A tryptophan on a helix, flanked by arginines, a lysine and a phenylalanine, marked the site where a nanobody was modelled against this target, an ATP-binding protein.

Target sequence: MTDADGQRDESGSGPVSIGRMTLYPEPESVARARRWFRKFLDPYDLSCSLDDCVLMISELVTNAILYGEAEDEWRVRVEWWRVNEALRVDVHNPGFPAHVRMRQPTADEAHGRGLCLVNELSDSWSAGPSPFGGTVVSFLVDGAWKS

Starting nanobody: QVQLQESGGGLVQAGGSLRLSCAASGNIFGIPEMGWYRQAPGKERELVASIDSDGAITYADSVKGRFTISRDNAKNTVYLQMNSLKPEDTAVYYCAAEVARRLSAGVPTLEVDIYWGQGTQVTVSS

Predicted complex (target, then binder):
Amino acid sequence: MTDADGQRDESGSGPVSIGRMTLYPEPESVARARRWFRKFLDPYDLSCSLDDCVLMISELVTNAILYGEAEDEWRVRVEWWRVNEALRVDVHNPGFPAHVRMRQPTADEAHGRGLCLVNELSDSWSAGPSPFGGTVVSFLVDGAWKS
Amino acid sequence: QVQLQESGGGLVQAGGSLRLSCAASGNIFGIPEMGWYRQAPGKERELVASIDSDGAITYADSVKGRFTISRDNAKNTVYLQMNSLKPEDTAVYYCAAEVARRLSAGVPTLEVDIYWGQGTQVTVSS
Repeated sequence: MTDADGQRDESGSGPVSIGRMTLYPEPESVARARRWFRKFLDPYDLSCSLDDCVLMISELVTNAILYGEAEDEWRVRVEWWRVNEALRVDVHNPGFPAHVRMRQPTADEAHGRGLCLVNELSDSWSAGPSPFGGTVVSFLVDGAWKS
Repeated sequence: QVQLQESGGGLVQAGGSLRLSCAASGNIFGIPEMGWYRQAPGKERELVASIDSDGAITYADSVKGRFTISRDNAKNTVYLQMNSLKPEDTAVYYCAAEVARRLSAGVPTLEVDIYWGQGTQVTVSS
């Protein structure tokens, strides 16, 4: 609690994990990610468009499957977070390290990576090195939760 | 801490039938998505049939009309009835379950992973 010191933000506790899963790099995994996303969010009251989030997850997972690569068996990892008033979704794939730091990509960069819907529908998205190896691509939707 | 126990399989003549079963046990939250994959020698593992937590069923095109997947939710057990078997169906069949688990006590986070059985050989002679 940082309000006594004048430093605490209103969340008081950083991101709260909602769920996570791993997926094989196969087309059927996109549908699996959509179904589990909906089930993870069943107990929550959303004020954002669930359909838009489902489209963005589909695009992120599809992108990870198409552009991920590794010498051995590999998986796509998806994590869902509540970050204050926002929903954040992280999609990790093995592959080339993107950059040494997280950054805000441009619209041209989104087009070149095949992430046009994520760029259009999210409040922000980013790409960077994954702690699990490879790249993580994330989107964030502000004001996602009722209350 | 989730385990899958497969049974069934074996040798059968073309045109014959087999029934596979797979029971999931352990720390399972809710109804798992379950299914069957197969892998023939020198081939990649492929989906045969699956049933999601809502009961929606998917079949590979090569098995539609011949195979039937079903589930007993009380036992977390999935069955694959394989009829009109062909030599091309010869493979190791793996049960797979996509299971939600609570990460630990006091943490509401659910983790979803895929768990696999050891595989059971199905051999269809001509």

The structures and effects described here came from a computational model and remain unverified by experiment. Residues are numbered sequentially along each chain, without an antibody numbering scheme.

That tryptophan, the target's Trp36, shared its helix with Arg32, Arg35, Lys39 and Phe40. Alongside ran a strand from Ser17 to Leu23, followed by Tyr24. The nanobody met the basic helix residues with acidic side chains, while its CDR3 loop paired with the strand, backbone to backbone. This design served as the first lead.

The first mutant changed the nanobody's CDR3: Leu110 to Gly, Asp113 to Tyr and Ile114 to Val. Leu110 had rested on the target's Phe40 and hydrogen-bonded to the Arg20 backbone, Asp113 had grazed Thr22, and Ile114 had lain against Tyr24. Predicted affinity was lower, and no reliable pose emerged. Glycine removes a side chain and loosens the backbone, so it may have weakened both roles of position 110.

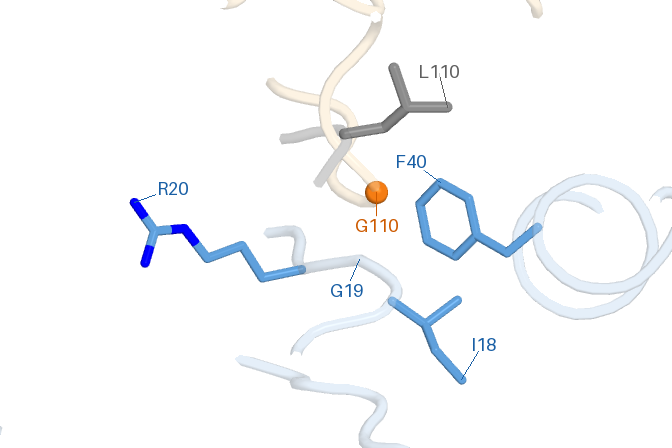
Leu110 to Gly, overlaid on the lead's pose near Arg20 and Phe40, with the old side chain gray, the new residue orange and target residues blue. Dashes in these pictures mark polar contacts in a single prediction; only those that persist from model to model count as bonds in the text.

Next, the binder's Leu103 went to Arg and Leu110 to Ala. These CDR3 leucines had brushed the target's Arg20 and covered Phe40, respectively. The pair was predicted to weaken binding and left the placement uncertain. Alanine may have been too short to reach Phe40, and the new arginine may have repelled Arg20.

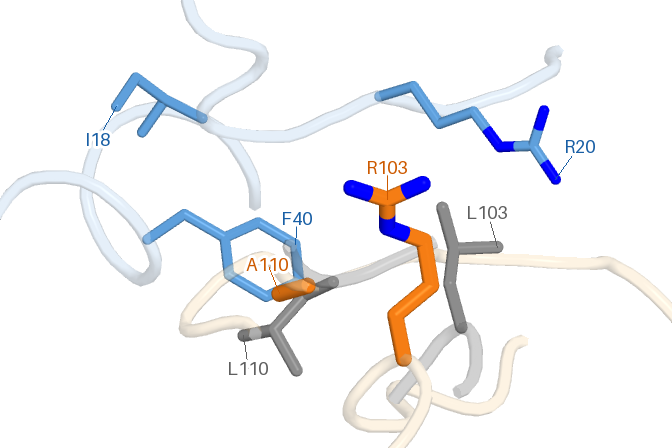
Leu110 to Ala and Leu103 to Arg, beside the target's Ile18, Arg20 and Phe40.

Ile31 to Val in CDR1 came with Glu98 to Lys in CDR3. Ile31 had only skimmed the target's Trp36, whereas Glu98 had hydrogen-bonded to it and formed a salt bridge with Arg32. This mutant underperformed in silico, with no dependable pose. The likelier cause was the charge reversal, which replaced an attraction to the basic helix with repulsion.

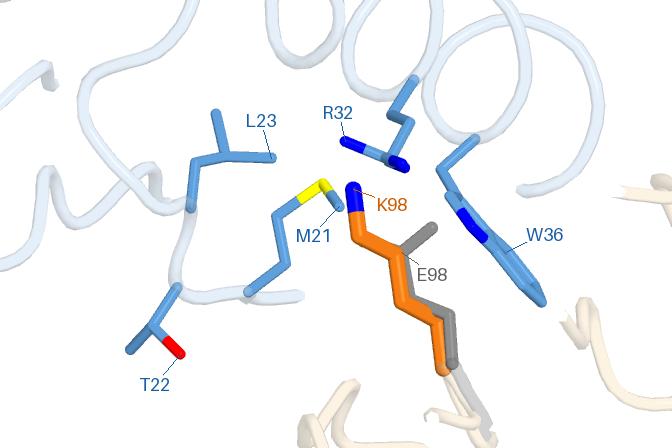
Glu98 to Lys, superimposed on the lead's pose near the target's Arg32 and Trp36.

Another mutant combined Leu110 to Glu, Asp113 to Glu and Ile114 to Thr, at the CDR3 positions facing the target's Phe40, Thr22 and Tyr24. It was computed to be unfavorable and could not be placed with confidence. Polar groups probably made poor replacements for the hydrocarbon that had covered the two aromatic rings.

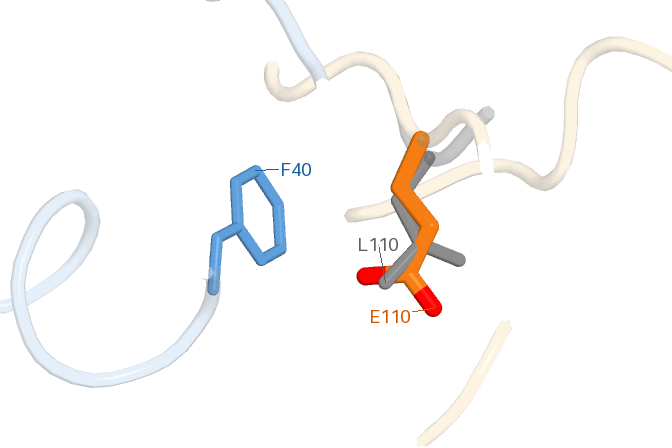
Leu110 to Glu, next to the target's Phe40.

Leu103 to Ile was then paired with Ala105 to Pro. Within CDR3, Leu103 had made only glancing contact with the target's Arg20, and Ala105 had no lasting partner. The mutant was predicted to bind more tightly and became the current lead. Ile103 now leaned on Arg20, whose long side chain offers a hydrocarbon surface. Pro105 stayed clear of the target but may have stiffened the loop, so either mutation could have helped.

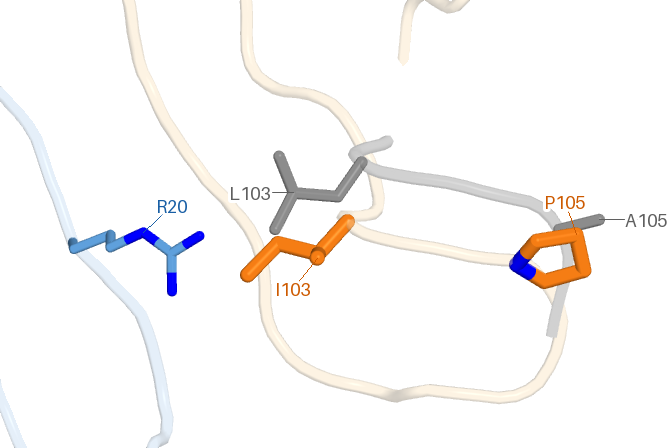
Leu103 to Ile and Ala105 to Pro, with the target's Arg20.

On this background came Ala100 to Leu, Leu110 to Trp and Val112 to Leu, all in CDR3. Ala100 had touched the target's Trp36. Leu110 had covered Phe40 and bonded to the Ile18 and Arg20 backbones, while Val112 had bonded to Arg20 and nestled against Met21 and Trp36. Predicted affinity was far lower, and the pose became unreliable. Enlarging three neighbors at once may have overfilled the space between strand and helix.

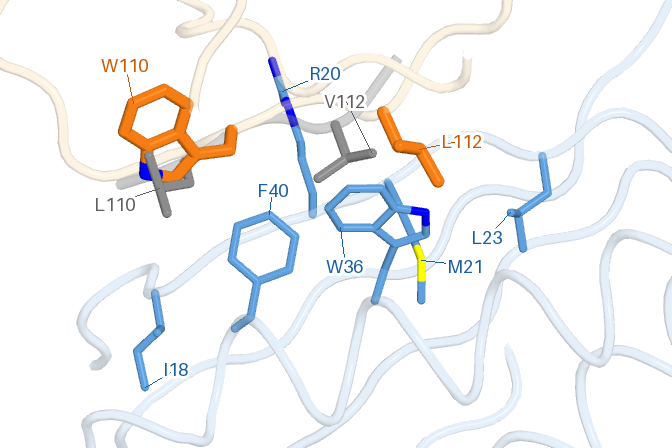
Val112 to Leu and Leu110 to Trp, among the target's Arg20, Met21, Trp36 and Phe40.

The next mutant carried Asp54 to Gly, Ile103 to Leu and Leu110 to Tyr. Asp54, in CDR2, had formed a salt bridge with the target's Lys39, while the other two had contacted Arg20 and Phe40. It was predicted to bind much more weakly, without a trustworthy pose. Losing a charge pair, reverting position 103 and placing a rigid ring at 110 could each have contributed.

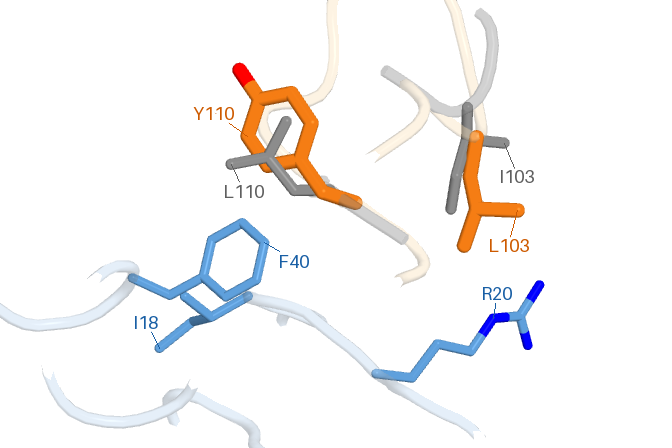
Leu110 to Tyr and Ile103 to Leu, near the target's Ile18, Arg20 and Phe40.

Pro32 to Lys in CDR1 and Ser104 to Ala in CDR3 altered binder residues with no consistent target contact. The combination was computed to be unfavorable, and its placement was uncertain. The contacts offered no explanation.

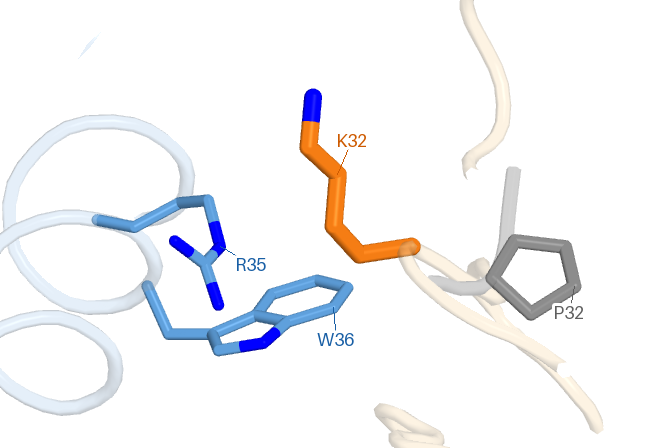
The binder's Pro32 to Lys, near the target's Arg35 and Trp36.

Ile31 to Trp, Asp54 to Phe and Val99 to Ala touched all three binding loops. Ile31 had grazed the target's Trp36, Asp54 had paired with Lys39, and Val99 had no regular partner. The mutant underperformed badly in silico and yielded no convincing pose. Phenylalanine could not supply the salt bridge, and the added bulk may have been hard to accommodate.

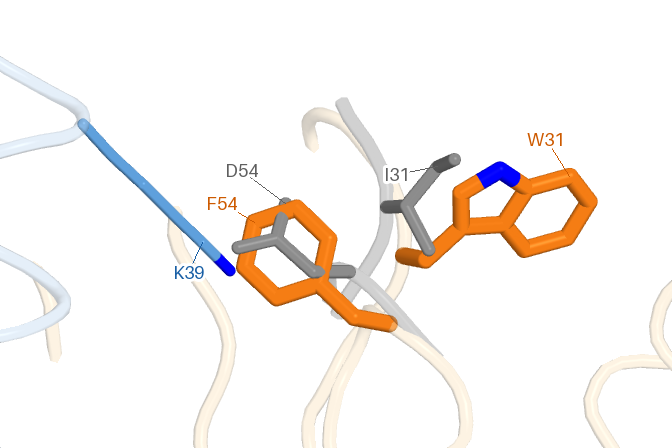
Ile31 to Trp and Asp54 to Phe, with the target's Lys39.

Glu33 to Ile was tried with Val107 to Ser and Val112 to Met. Glu33, in CDR1, had formed a salt bridge with the target's Arg35. In CDR3, Val107 had made no sustained contact, and Val112 had sat against Met21 and Trp36. The set was predicted to strengthen binding greatly and became the current lead.

Ile33 now lay against Arg35 and Trp36. Met112 retained the earlier contacts, reached Phe40 and added a backbone bond to Thr22, while Ser107 remained free. The binder's Ala100 also met Phe40, although Ile103 slipped off Arg20. The salt bridges were redistributed, with Glu98 taking on Arg35 and Asp52 replacing Asp54 at Lys39. The gain plausibly came from covering the aromatic patch more fully while keeping the nearby charges paired.

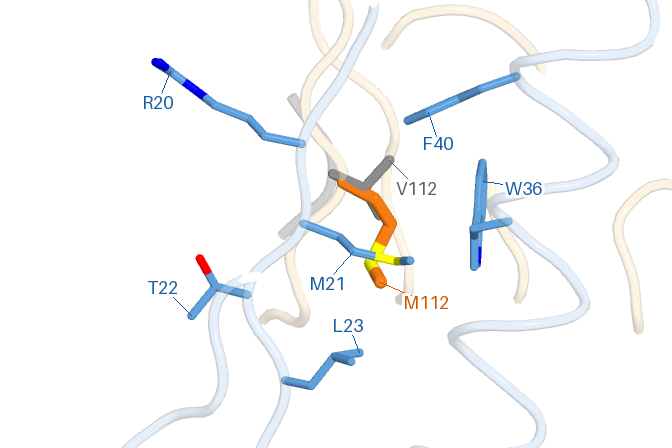
Val112 to Met, amid the target's Arg20, Met21, Thr22, Trp36 and Phe40.

Ile33 to Thr and Leu110 to Asp followed, replacing binder side chains that had contacted the target's Arg35 and Trp36, and its Phe40, respectively. Predicted affinity was much lower, and the model settled on no reliable pose. Both mutations brought polar atoms to aromatic surfaces, where shedding water would probably go uncompensated.

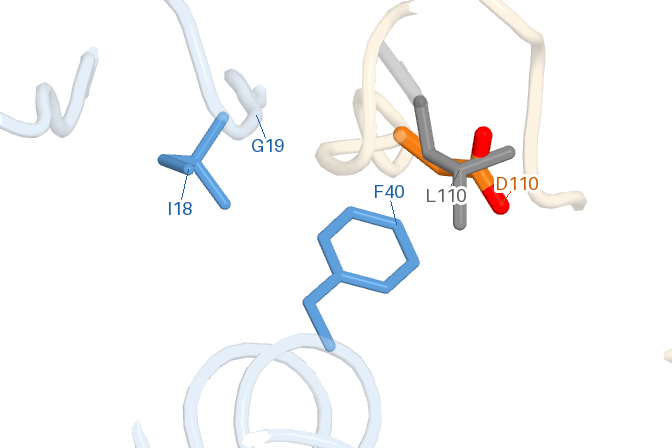
Leu110 to Asp, laid onto the lead's pose near the target's Ile18, Gly19 and Phe40.

Phe29 to Ser accompanied Leu110 to Tyr. Phe29, in CDR1, had no steady partner, while Leu110 had joined the target's strand and covered Phe40. The mutant was computed to be strongly unfavorable, with an uncertain pose. Tyrosine at 110 had now appeared in two losses, suggesting a poor fit, although removing Phe29 might also have disturbed its loop.

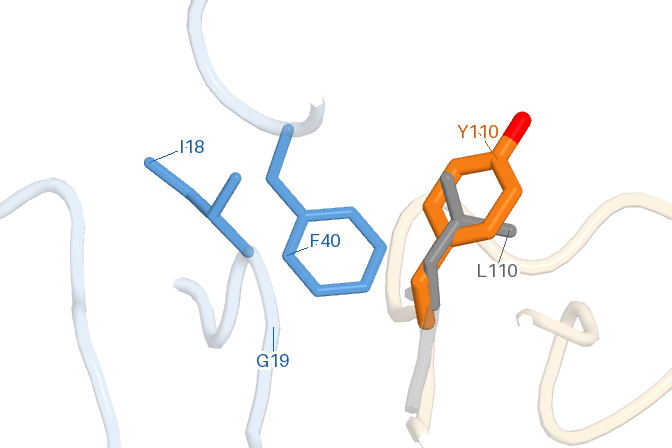
Leu110 to Tyr, beside the target's Ile18, Gly19 and Phe40.

Thr109 to Ser, Met112 to Val and Ile114 to Glu were made together in CDR3. Thr109 had contacted the target's Ser17 and Ile18, Met112 the cluster of Met21, Trp36 and Phe40, and Ile114 both Tyr24 and Arg32. They were predicted to weaken binding sharply. Ser109 lost Ile18, and Val112 kept the same partners, though the binder's Ala100 left Phe40. Glu114 gained a salt bridge with Arg32 but approached the target's Glu26. That repulsion, along with thinner packing, may have outweighed the new charge pair.

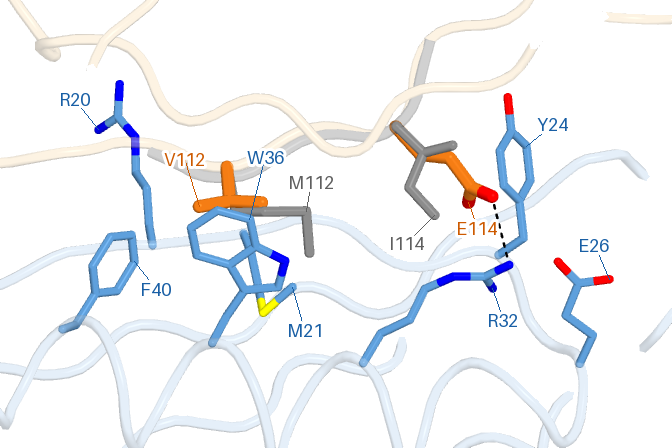
Met112 to Val and Ile114 to Glu, with the target's Met21, Tyr24, Glu26, Arg32, Trp36 and Phe40.

Pro32 to Lys returned with Ile57 to Thr in CDR2 and Pro108 to Lys in CDR3. Of the old residues, only Pro108 had a contact, a faint one with the target's Ile18. This mutant was predicted to bind more weakly. Lys32 reached Trp36, Thr57 stayed free and Lys108 still only grazed Ile18. The binder's Asp52 and Ser53 both lost Lys39, which may have offset the contacts gained.

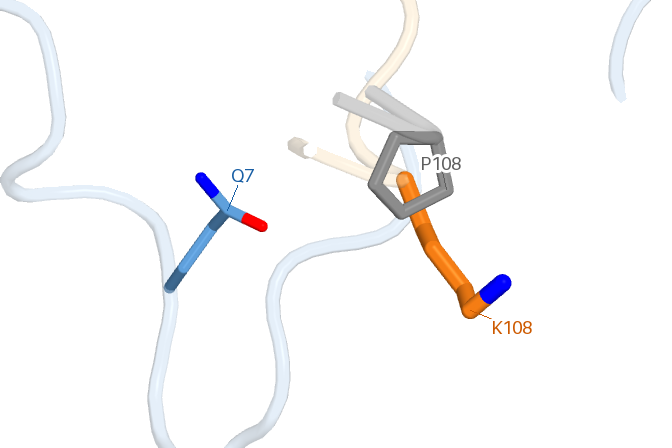
Pro108 to Lys, shown with the target's Gln7.

Ala100 to Val, Leu110 to Lys and Asp113 to Asn came next in CDR3. Ala100 had touched the target's Trp36 and Phe40, Leu110 had covered Phe40 while bonding to the strand, and Asp113 had brushed Thr22. Predicted affinity was essentially unchanged, so the current lead stayed. Val100 and Asn113 kept the same partners. Lys110 lost the backbone bond to Ile18 but held Arg20 and Phe40, probably because its long, flexible hydrocarbon stem could stand in for leucine.

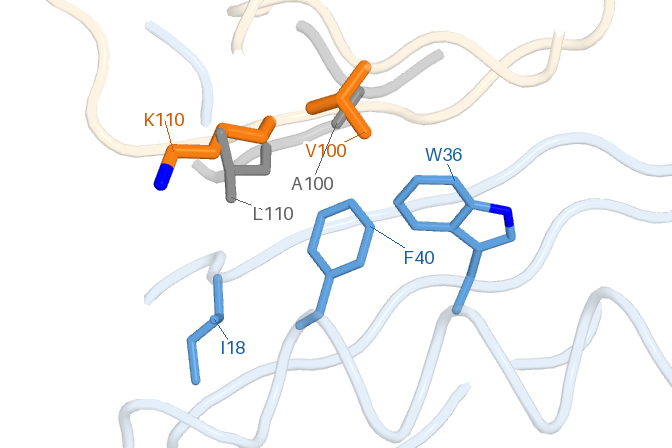
Leu110 to Lys and Ala100 to Val, near the target's Ile18, Trp36 and Phe40.

A further mutant combined Ile33 to Val, Ser104 to Ala and Thr109 to Gly. Ile33 had rested on the target's Arg35 and Trp36, Ser104 had been free, and Thr109 had hydrogen-bonded to the Ser17 backbone and touched Ile18. It outperformed in silico and became the current lead.

Val33 retained Trp36, Ala104 made no steady contact, and Gly109 only skimmed the strand. The binder's Ile103 regained Arg20 and Met112 reached Arg32, but Tyr37 lost its hydrogen bond to Arg32, and Asp52 and Ser53 released Lys39. These exchanges did not clearly explain the gain, though glycine may have let CDR3 settle differently.

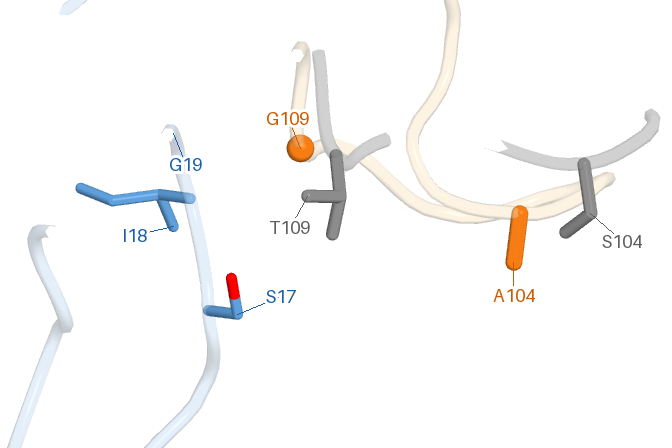
Thr109 to Gly and Ser104 to Ala, by the target's Ser17, Ile18 and Gly19.

Pro32 to Lys was also tested with Ala56 to Ser in CDR2 and Ala100 to Val. The first two positions had lacked stable contacts, while Ala100 had met the target's Trp36 and Phe40. The result was computed to be roughly neutral, and the mutations were not kept. Lys32 touched Trp36, Ser56 stayed free and Val100 retained both rings. New framework contacts, including a salt bridge from Arg45 to the target's Glu26, may have balanced the loss of Glu98's packing on Trp36 and Leu110's bond to Ile18.

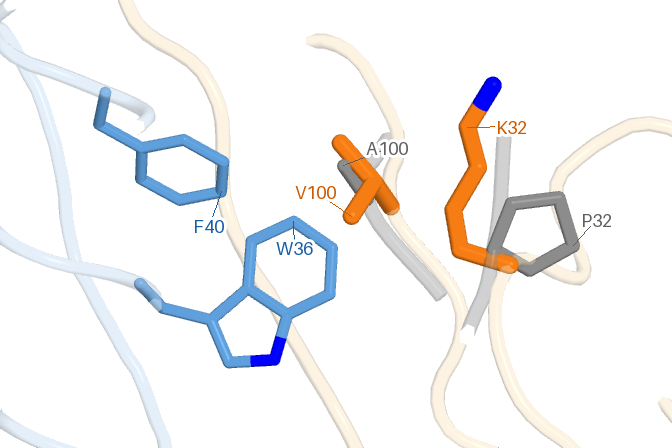
Ala100 to Val and Pro32 to Lys, beside the target's Trp36 and Phe40.

The best design overall therefore carried Glu33 to Val, Leu103 to Ile, Ser104 to Ala, Ala105 to Pro, Val107 to Ser, Thr109 to Gly and Val112 to Met. Its interface was modelled with confidence, and its predicted affinity was far higher than at the start.

Final nanobody: QVQLQESGGGLVQAGGSLRLSCAASGNIFGIPVMGWYRQAPGKERELVASIDSDGAITYADSVKGRFTISRDNAKNTVYLQMNSLKPEDTAVYYCAAEVARRIAPGSPGLEMDIYWGQGTQVTVSS

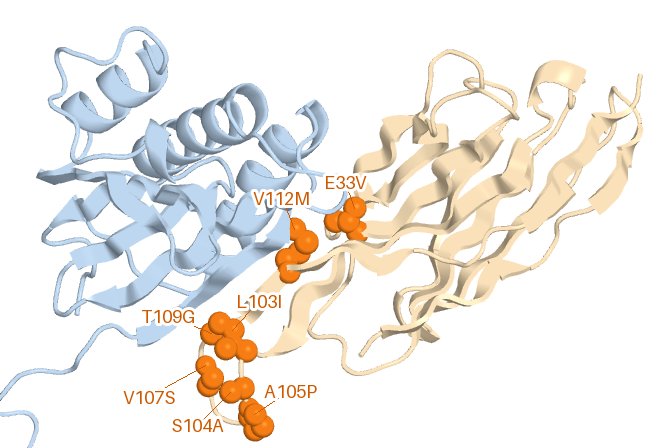
The final complex, with the target pale blue, the nanobody pale orange and the side chains that differ from the start as orange spheres.

Because mutations always came in groups, individual preferences remained inferences. The predictions favored aliphatic cover for the target's Trp36 and Phe40: valine or isoleucine at binder position 33, alanine or valine at 100, leucine or perhaps lysine at 110, and methionine at 112. Binder residues 110 and 112 also anchored CDR3 to the target's strand through their backbones, while isoleucines at 103 and 114 lay against Arg20 and Tyr24, and the framework's Trp116 hydrogen-bonded to Tyr24.

Around this core, the predictions favored acids facing the target's basic residues: Glu98 for Arg32 and Arg35, Asp54 for Lys39, and Glu111 for Arg20. Asp113 also reached Arg75 in the final model. They disfavored combinations that put tiny, acidic or aromatic residues at 110, reversed the charge at 98, removed the acid at 54, crowded the aromatic patch or brought an acid at 114 close to the target's Glu26.